A binder for this bacterial response regulator transcription factor faces a largely helical surface where acidic and basic side chains sit next to each other, bordered by leucines and a phenylalanine. It has to satisfy closely spaced opposite charges while covering the nonpolar groups around them. The structures and outcomes described here all come from computation, so they are plausible predictions that no experiment has checked.

Target sequence: MVTLRAAGEQSERQQGGNQALIEPLSERELEVLQLVAAGLSNREISERLFLALSTVKGHNRNIYDKLQVQRRTEAIARARELGIL

Starting antibody Fv: VH: EVQLQESGPSLVKPSQTLSLTCSVTGDSSNIISWSWIRKFPGNKLEYMGYIMLLGNTNYHPSLKSRISITRDTSKNQHYLQLSSVTTEDTATYYCANNNRGYWGEGTLVTVSA VL: DIVLTQSPATLSVTPGDSVSLSCRASQSINDELHWYQQKSHESPRLLIKYATTLQSGIPSRFSGSGSGTDFTLSINSVETEDFGMYFCQQGNRAIRTFGGGTKLEIK

Predicted structure:
Amino acid sequence: MVTLRAAGEQSERQQGGNQALIEPLSERELEVLQLVAAGLSNREISERLFLALSTVKGHNRNIYDKLQVQRRTEAIARARELGIL
Amino acid sequence: EVQLQESGPSLVKPSQTLSLTCSVTGDSSNIISWSWIRKFPGNKLEYMGYIMLLGNTNYHPSLKSRISITRDTSKNQHYLQLSSVTTEDTATYYCANNNRGYWGEGTLVTVSA
Amino acid sequence: DIVLTQSPATLSVTPGDSVSLSCRASQSINDELHWYQQKSHESPRLLIKYATTLQSGIPSRFSGSGSGTDFTLSINSVETEDFGMYFCQQGNRAIRTFGGGTKLEIK
């Protein structure tokens, strides 16, 4: 979605960020992103969510692809910009 | 071991706001999302939405204008508010914690004039 | 929206029979399919997560298979406590959805 600097831009970003993605994040991917933003390592995430480490890494790759970023810090920043976080 | 328990009114009048509380007891340190689900007469289940660890929410599109899910971390509670209810909102309401598969016992809420 | 279609709607069996319940997704959901049991006047109980992983405390007569769009819950030698409703749930989207359920009842 192309955003212009309009009066409601921040409010709309907060409400529709995930749904504005070409492919929205799943609940599991949103949960992983929450833990990433909270500072958990992939191992800590795998323990918290009862997932194999390889599964957590796969979720991270999907998250990065959907947010169109390459790195963990970029994912957090982009998600906050979009209101997903 | 985690236990969830719903509480709130069992009868609500049309146009009012339905307010429910979910209390979580036991080892809740690994919970990252707090959700509400309802079961209609006829055994249809609807995932209403959830609030996540950092406070972000996601709601079923059909409910987005009427639903609010919030939490109080100090009390280990999360809450459902559903405004402008009609008889079609009559259902058994469950709170749940999907990353661990735990559900509350459910509470029947009847919306009747 | 991901639609989950469960079949059959009702399955009448005698204790000791082995049965399979089907859940078909309208789009691929990879392995993000979960199975729940709900008996009368009880809350749903998670049986299988991620298509094939048995939840802790669930008897080994339950098993799950499938990926993509076609999923199966199998019960080997049904016991009397197994009668009730069985729901599949997808977790591949931000908002989960449930199938319509299969009722497992005594013949």

Numbering runs sequentially along each chain, not by an antibody scheme. Binder residues are labelled heavy-chain or light-chain, and the others belong to the target. At the start, the heavy-chain CDR-H1 and CDR-H2 loops lie against target Glu31, Gln34, Leu35 and Arg48, while both chains converge on Glu27. Each candidate is compared with the baseline, the best design up to that point.

Light-chain Gly91Leu replaces a CDR-L3 glycine that grazes target Ser26, Glu27 and Arg28. In this variant, the binder's predicted hold on the target is far weaker. No reliable binding arrangement emerges, perhaps because a leucine cannot be accommodated without disturbing the fit.

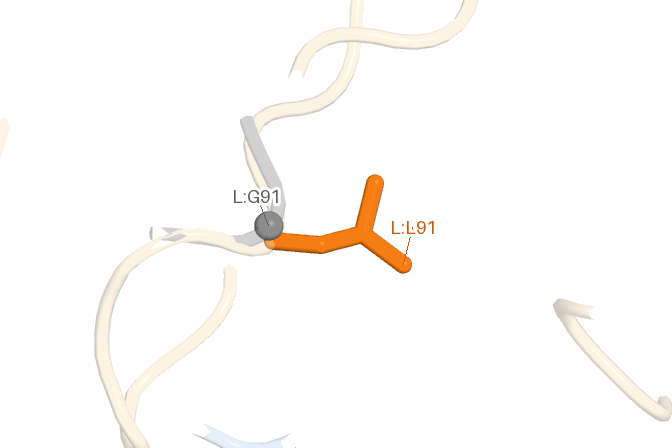
Light-chain Gly91Leu overlaid on the earlier pose, with the old side chain gray and the new one orange; target residues, blue in these close-ups, are too distant to be drawn here. The close-ups each come from a single predicted structure, whose polar contacts are dashed; the text goes by what most predictions agree on, which may be fewer bonds.

The next candidate combines heavy-chain Asn30Asp with light-chain Tyr50Met + Arg96His. The asparagine rests against target Arg48, the tyrosine hydrogen-bonds to Arg28 and touches Leu51, and the arginine forms a salt bridge with Glu27. The computed effect on binding is severely detrimental, and the complex cannot be placed with confidence. Giving up the hydroxyl and the positive charge could be costly, but no substitution can be blamed individually.

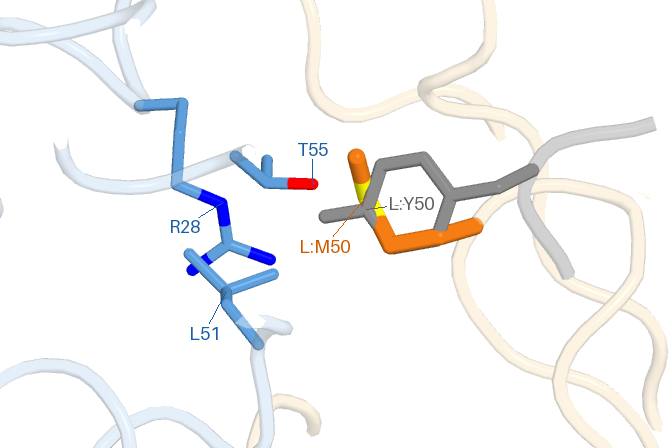
Light-chain Tyr50Met with target Arg28, Leu51 and Thr55.

Heavy-chain Asn99Ser + light-chain Asn30Arg alters a CDR-H3 residue that brushes target Arg28, Glu31, Arg48 and Leu49, and a CDR-L1 residue with no steady contact. With this pair in the binder, predicted affinity rises, and both join the baseline. The serine stays lightly in touch with Arg28 and Glu31, and the arginine just reaches Glu23 and Glu29. An easier fit or attraction to those glutamates may help, though the contributions cannot be separated.

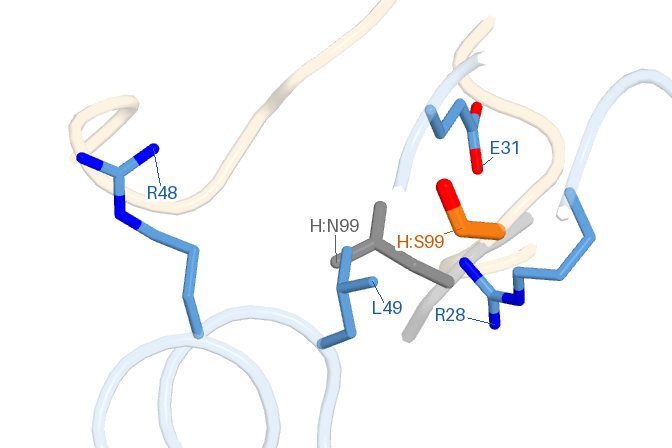
Heavy-chain Asn99Ser with target Arg28, Glu31, Arg48 and Leu49.

In heavy-chain Asn30Trp + Ser33Tyr + Leu53Asn, the original asparagine lies against target Arg48, the serine hydrogen-bonds to Glu27 and Glu31, and the leucine skims Gln34, Leu35 and Arg48. The modelled hold is much weaker, with no dependable pose. The added rings may crowd the interface, although the individual effects are unknown.

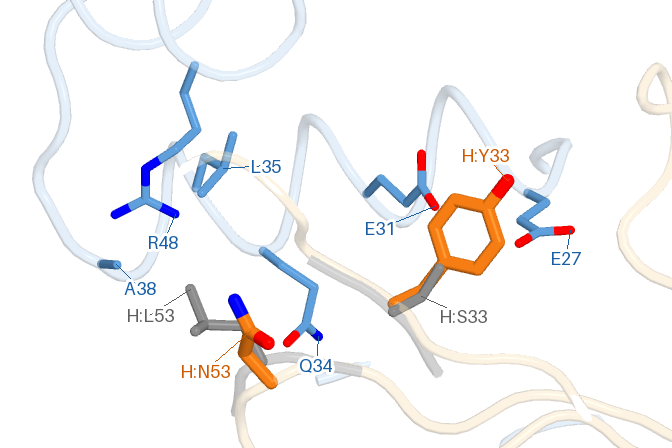
Heavy-chain Ser33Tyr and Leu53Asn overlaid on the earlier pose, with target Glu27, Glu31, Gln34, Leu35, Ala38 and Arg48.

Light-chain Arg93Ile changes a CDR-L3 residue whose backbone hydrogen-bonds to the backbone of target Glu27. Its predicted effect on binding is strongly unfavorable, and the placement becomes uncertain. Isoleucine could in principle make the same bond, so the cause may be its branched shape or the loss of positive charge near an acidic patch.

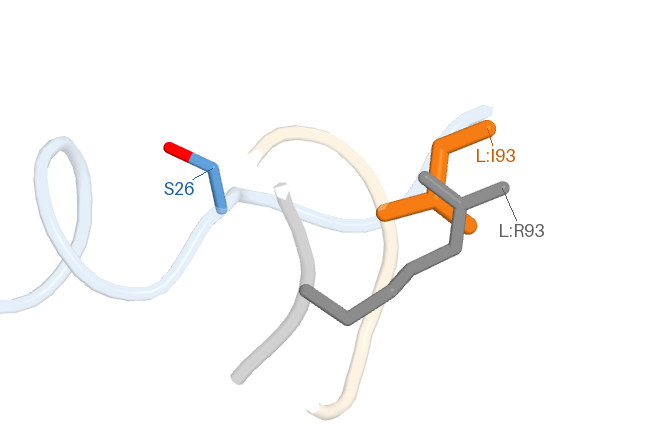
Light-chain Arg93Ile with target Ser26.

Heavy-chain Ser99Gly removes the side chain that lightly touches target Arg28 and Glu31. When you put it into the binder, predicted affinity falls. Only the slight Arg28 contact remains, and light-chain Glu32 now sits near the like charge of target Glu29. The serine may supply a useful polar group or keep the loop less flexible.

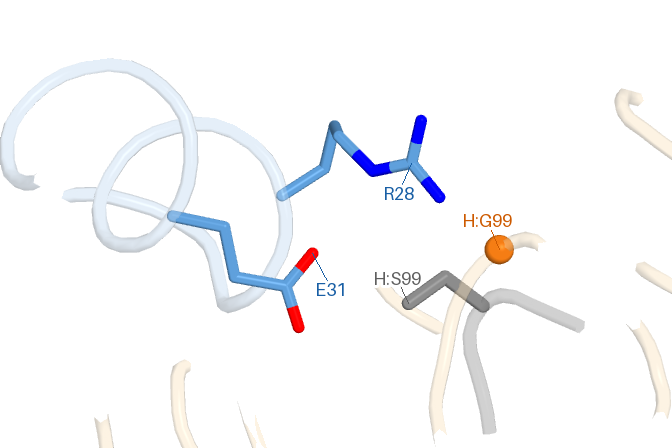
Heavy-chain Ser99Gly with target Arg28 and Glu31.

Heavy-chain Ser99His puts a ring in place of that same serine beside target Arg28 and Glu31. The binder's computed hold is weaker. Histidine presses against and hydrogen-bonds to both residues, while light-chain Glu32 again approaches target Glu29. The added bonds do not explain the loss; together with the glycine result, it suggests that this position suits a small polar side chain.

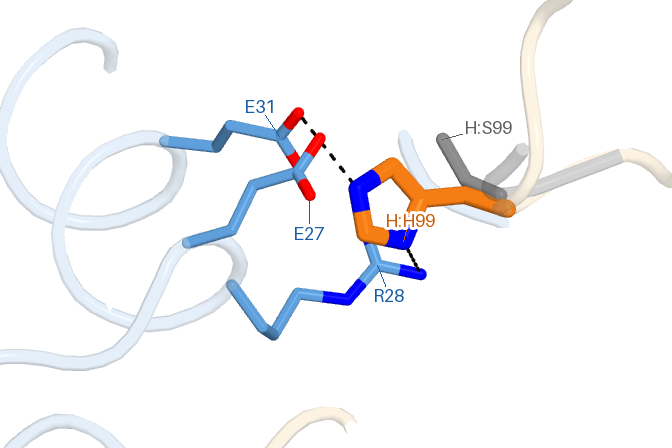
Heavy-chain Ser99His with target Glu27, Arg28 and Glu31.

Light-chain Ala94Val enlarges a CDR-L3 residue in glancing contact with target Asn18, Leu25, Ser26, Glu27 and Leu30. The modelled effect on binding is detrimental. Valine keeps these contacts except Leu30, while heavy-chain Asn56 gains a hydrogen bond to target Gln14 and light-chain Tyr50 meets Leu51. The contacts offer no clear cause, though branching may suit this loop poorly.

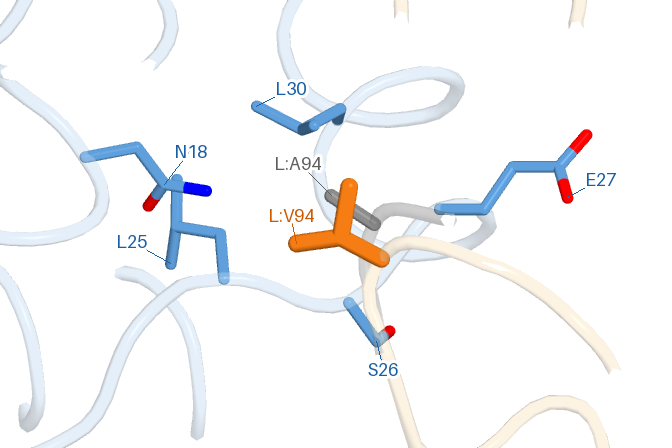
Light-chain Ala94Val with target Asn18, Leu25, Ser26, Glu27 and Leu30.

Heavy-chain Ser33Lys replaces the CDR-H1 hydroxyl that hydrogen-bonds to target Glu27 and Glu31. With lysine there, predicted affinity drops, even though it forms salt bridges with both glutamates. Fitting a long side chain and stripping water from its charge probably cost more than the bridges return.

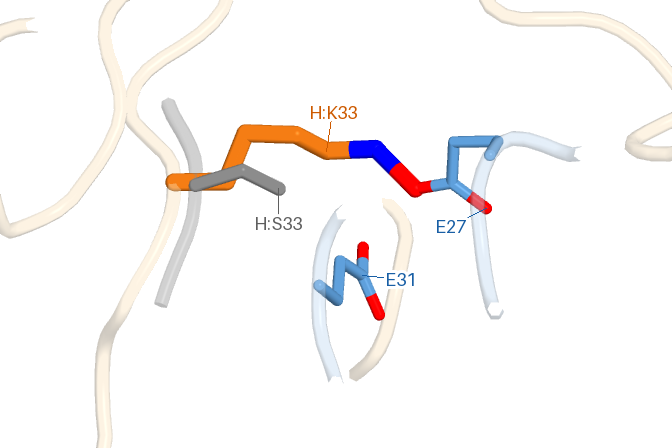
Heavy-chain Ser33Lys with target Glu27 and Glu31.

Heavy-chain Gly55Asn adds a side chain to a CDR-H2 position that only grazes target Gln34. In this variant the predicted hold is stronger, and it becomes the baseline. The asparagine makes no steady contact, but heavy-chain Tyr50 gains packing against target Leu30 and heavy-chain Asn58 hydrogen-bonds to Asn18. Backbone hydrogen bonds from heavy-chain Leu54 to Gln34 and light-chain Arg93 to Glu27 disappear, so any benefit seems to come from an indirect rearrangement. Light-chain Glu32 nears target Glu29 here too, which makes that repulsion an incomplete explanation for the earlier losses.

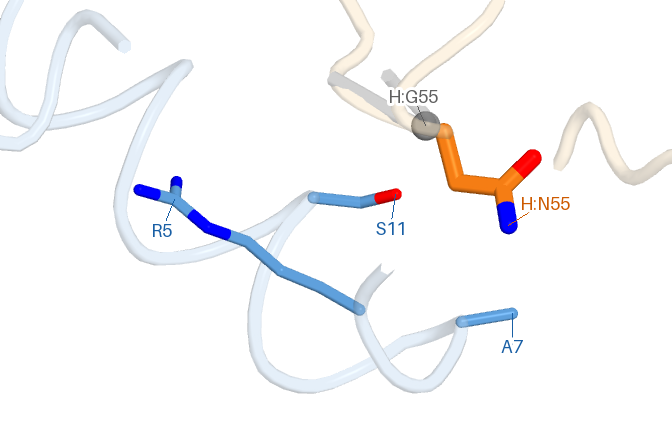
Heavy-chain Gly55Asn, with the old binder overlaid on the new pose, and target Arg5, Ala7 and Ser11.

Heavy-chain Ser29Ile changes a CDR-H1 residue whose backbone hydrogen-bonds to target Arg48. Its computed effect on binding is unfavorable. That bond survives and heavy-chain Met52 gains contact with Glu27, but heavy-chain Asn58 loses its bond to Asn18. In this setting, the isoleucine apparently adds no packing of its own to compensate.

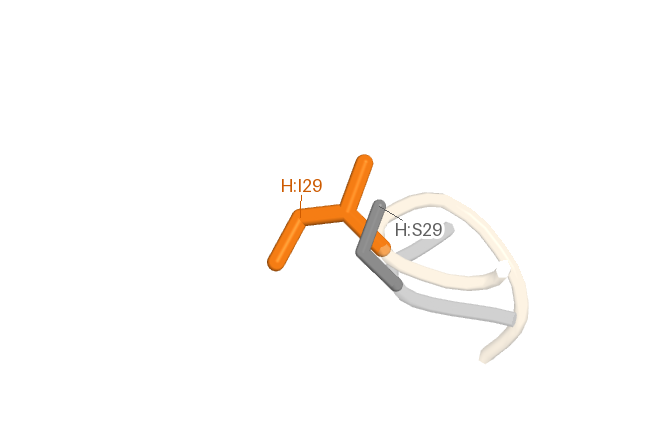
Heavy-chain Ser29Ile, with no target residue near enough to be drawn.

Light-chain Gly91Leu returns on the current baseline, where the glycine just brushes target Ser26. Predicted affinity falls steeply. Leucine contacts Glu27 and makes a backbone hydrogen bond with it, but the binder shifts, and heavy-chain Tyr47 and Tyr50 lose their hydrogen bond and packing, respectively, with that glutamate. Added bulk here seems to displace better contacts.

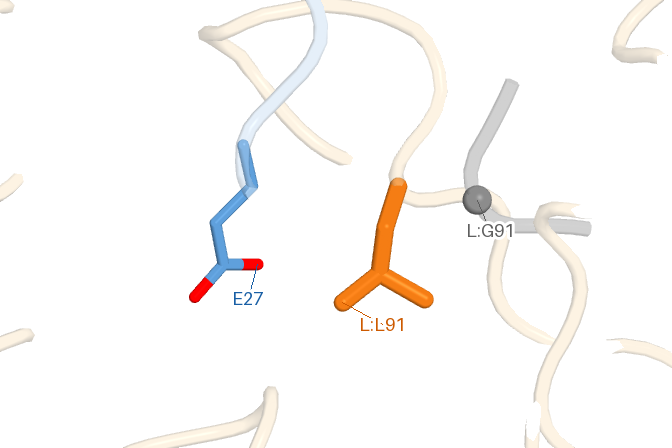
Light-chain Gly91Leu with target Glu27.

Heavy-chain Ser33Arg + light-chain Tyr50Ser replaces the serine bonded to target Glu27 and Glu31, and a CDR-L2 tyrosine that now lies against Leu51 and Thr55 and hydrogen-bonds to His59. The modelled hold is far weaker, and no trustworthy pose is found. Crowding at the glutamates, loss of the ring, or both could be responsible.

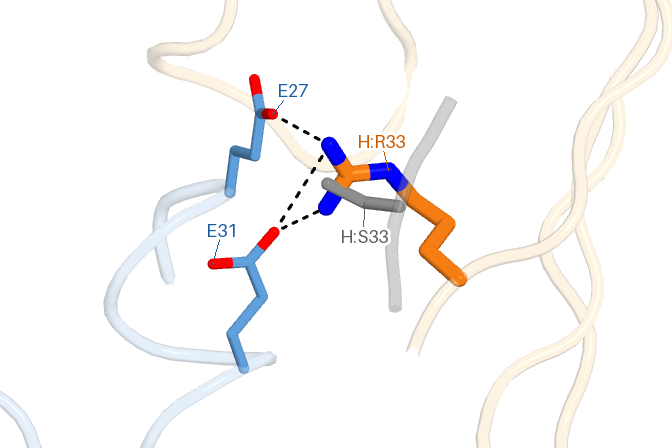
Heavy-chain Ser33Arg with target Glu27 and Glu31.

Another candidate pairs heavy-chain Ser33Phe + Ser99Gly with light-chain Lys49Tyr. The first serine hydrogen-bonds to target Glu27 and Glu31, the second bonds through its backbone to Arg28, and the framework lysine bonds to the backbone of Phe50. The predicted effect on binding is highly detrimental, leaving the pose unresolved. Phenylalanine cannot donate the serine's hydrogen bonds, and the glycine has already scored poorly alone, but their shares of the loss are unknown.

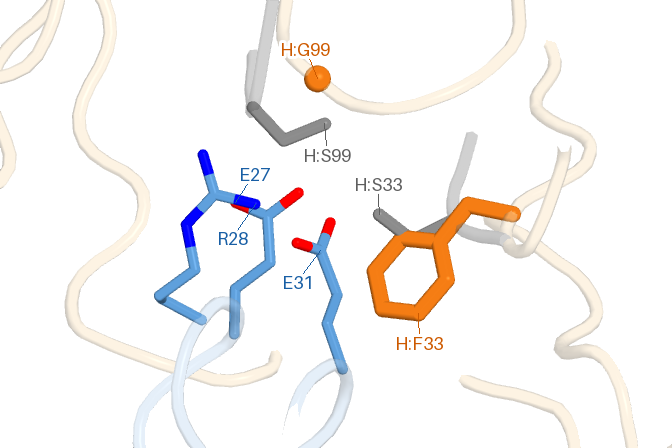
Heavy-chain Ser33Phe and Ser99Gly with target Glu27, Arg28 and Glu31.

Heavy-chain Ser33Lys is also tested on this baseline, again replacing hydrogen bonds to target Glu27 and Glu31. Computed affinity falls sharply. The salt bridges form, but the binder moves, separating heavy-chain Tyr50 from target Leu30, heavy-chain Asn58 from Asn18 and light-chain Lys49 from Phe50. Complementary charge apparently cannot make up for excess length.

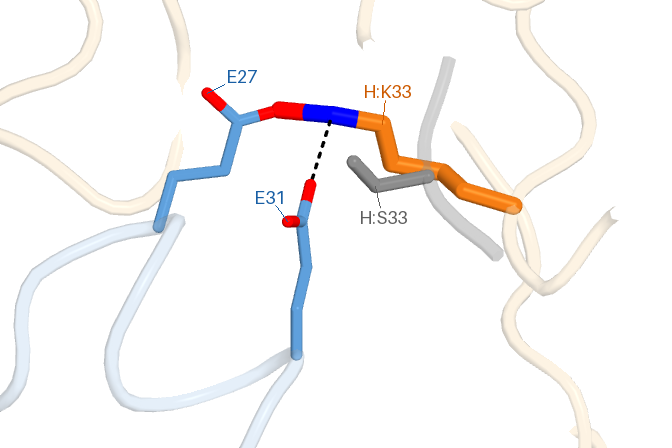
Heavy-chain Ser33Lys with target Glu27 and Glu31.

Heavy-chain Arg100Gln neutralizes a CDR-H3 residue lying against target Phe50. The binder's predicted hold is stronger, and the substitution is carried forward. Glutamine keeps the Phe50 contact, and light-chain Tyr50 gains packing against target His59. Removing a positive charge plausibly eases the approach to a region bearing target Arg28 and Arg48.

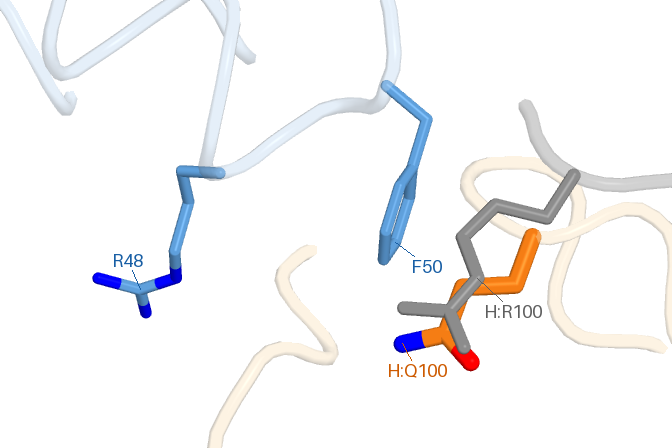
Heavy-chain Arg100Gln with target Arg48 and Phe50.

Heavy-chain Ser29Ile + Asn55Gly + Gln100Glu changes the serine whose backbone bonds to target Arg48, the asparagine that now touches Gln10, and the glutamine against Phe50. The modelled effect on binding is favorable, and all three enter the baseline. The glutamate forms a salt bridge with target Arg28, and the isoleucine keeps the backbone bond while also leaning against Arg48. With glycine restored, heavy-chain Leu54 regains its bond to Gln34, and heavy-chain Asn30 moves from Arg48 to Leu49 and Phe50. The salt bridge fits the trend at heavy-chain position 100, but its contribution is not isolated, and the choices at positions 29 and 55 appear to depend on context.

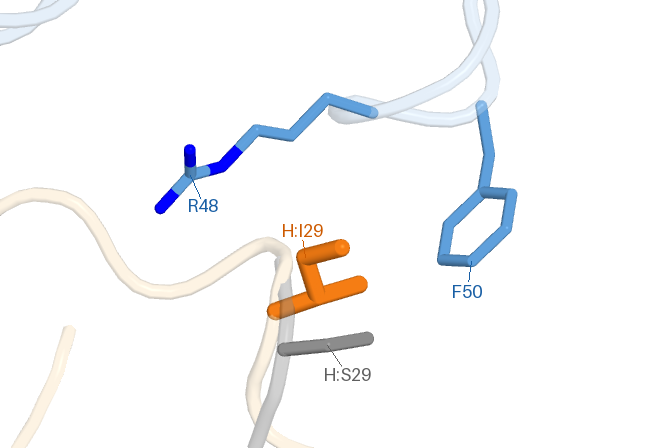
Heavy-chain Ser29Ile, with the old binder overlaid on the new pose, and target Arg48 and Phe50.

Heavy-chain Asn58Leu replaces a CDR-H2 amide in light contact with target Gln14, Gln15 and Leu30. When you put it into the binder, predicted affinity falls a long way. Leucine settles against Glu27, light-chain Lys49 comes close to the like-charged target Arg28, and heavy-chain Ile29 and Asn30 lose their packing against Arg48, Leu49 and Phe50. A nonpolar group beside the glutamate may unsettle the wider interface.

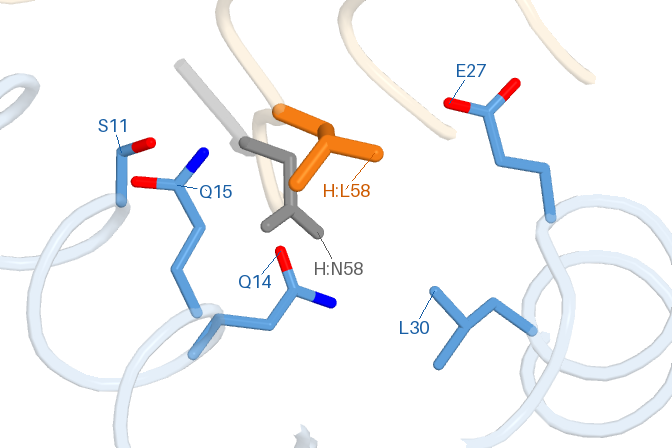
Heavy-chain Asn58Leu with target Ser11, Gln14, Gln15, Glu27 and Leu30.

The best design overall carries heavy-chain Ser29Ile + Asn99Ser + Arg100Glu and light-chain Asn30Arg, with heavy-chain position 55 back at glycine. It is predicted to bind far better than the starting antibody, and its interface is modelled with confidence.

Final sequence: VH: EVQLQESGPSLVKPSQTLSLTCSVTGDSINIISWSWIRKFPGNKLEYMGYIMLLGNTNYHPSLKSRISITRDTSKNQHYLQLSSVTTEDTATYYCANNSEGYWGEGTLVTVSA VL: DIVLTQSPATLSVTPGDSVSLSCRASQSIRDELHWYQQKSHESPRLLIKYATTLQSGIPSRFSGSGSGTDFTLSINSVETEDFGMYFCQQGNRAIRTFGGGTKLEIK

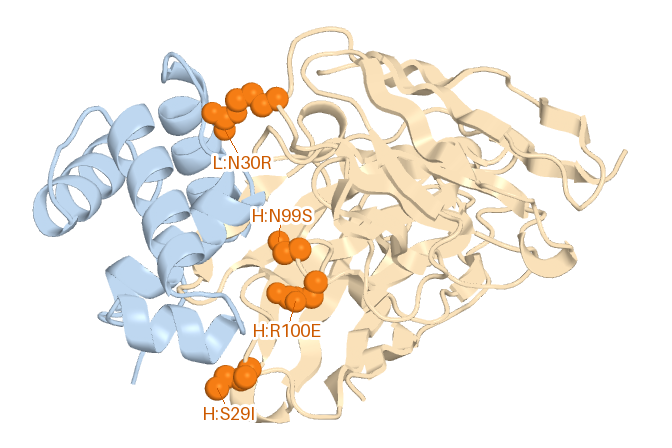
The final complex, with the target pale blue, the binder pale orange and side chains that differ from the start as orange spheres.

The predictions favor a binder centered on target Glu27 and Glu31. Heavy-chain Ser33 hydrogen-bonds to both, heavy-chain Tyr47, Tyr50 and light-chain Arg96 surround Glu27, and heavy-chain Asn97 and Ser99 bond to Glu31. Small polar side chains suit heavy-chain positions 33 and 99. Next to this center, target Arg28 appears to prefer a neutral or acidic partner at heavy-chain position 100, while Glu23 pairs with light-chain Arg30, although that arginine also lies near target Lys66.

Nonpolar contact belongs toward the edges, where heavy-chain Ile32, Met52 and Leu54 cover target Leu30, Gln34, Leu35, Ala37 and Leu49, and CDR-H2 also hydrogen-bonds to Gln34. CDR-L3 lies backbone to backbone with target Leu25 and Glu27, and fares best in the models with light-chain Gly91, Arg93 and Ala94 retained. The predictions argue against leucine at heavy-chain position 58, extra bulk at light-chain positions 91 and 94, and larger side chains at heavy-chain positions 33 and 99, even those that add salt bridges or hydrogen bonds.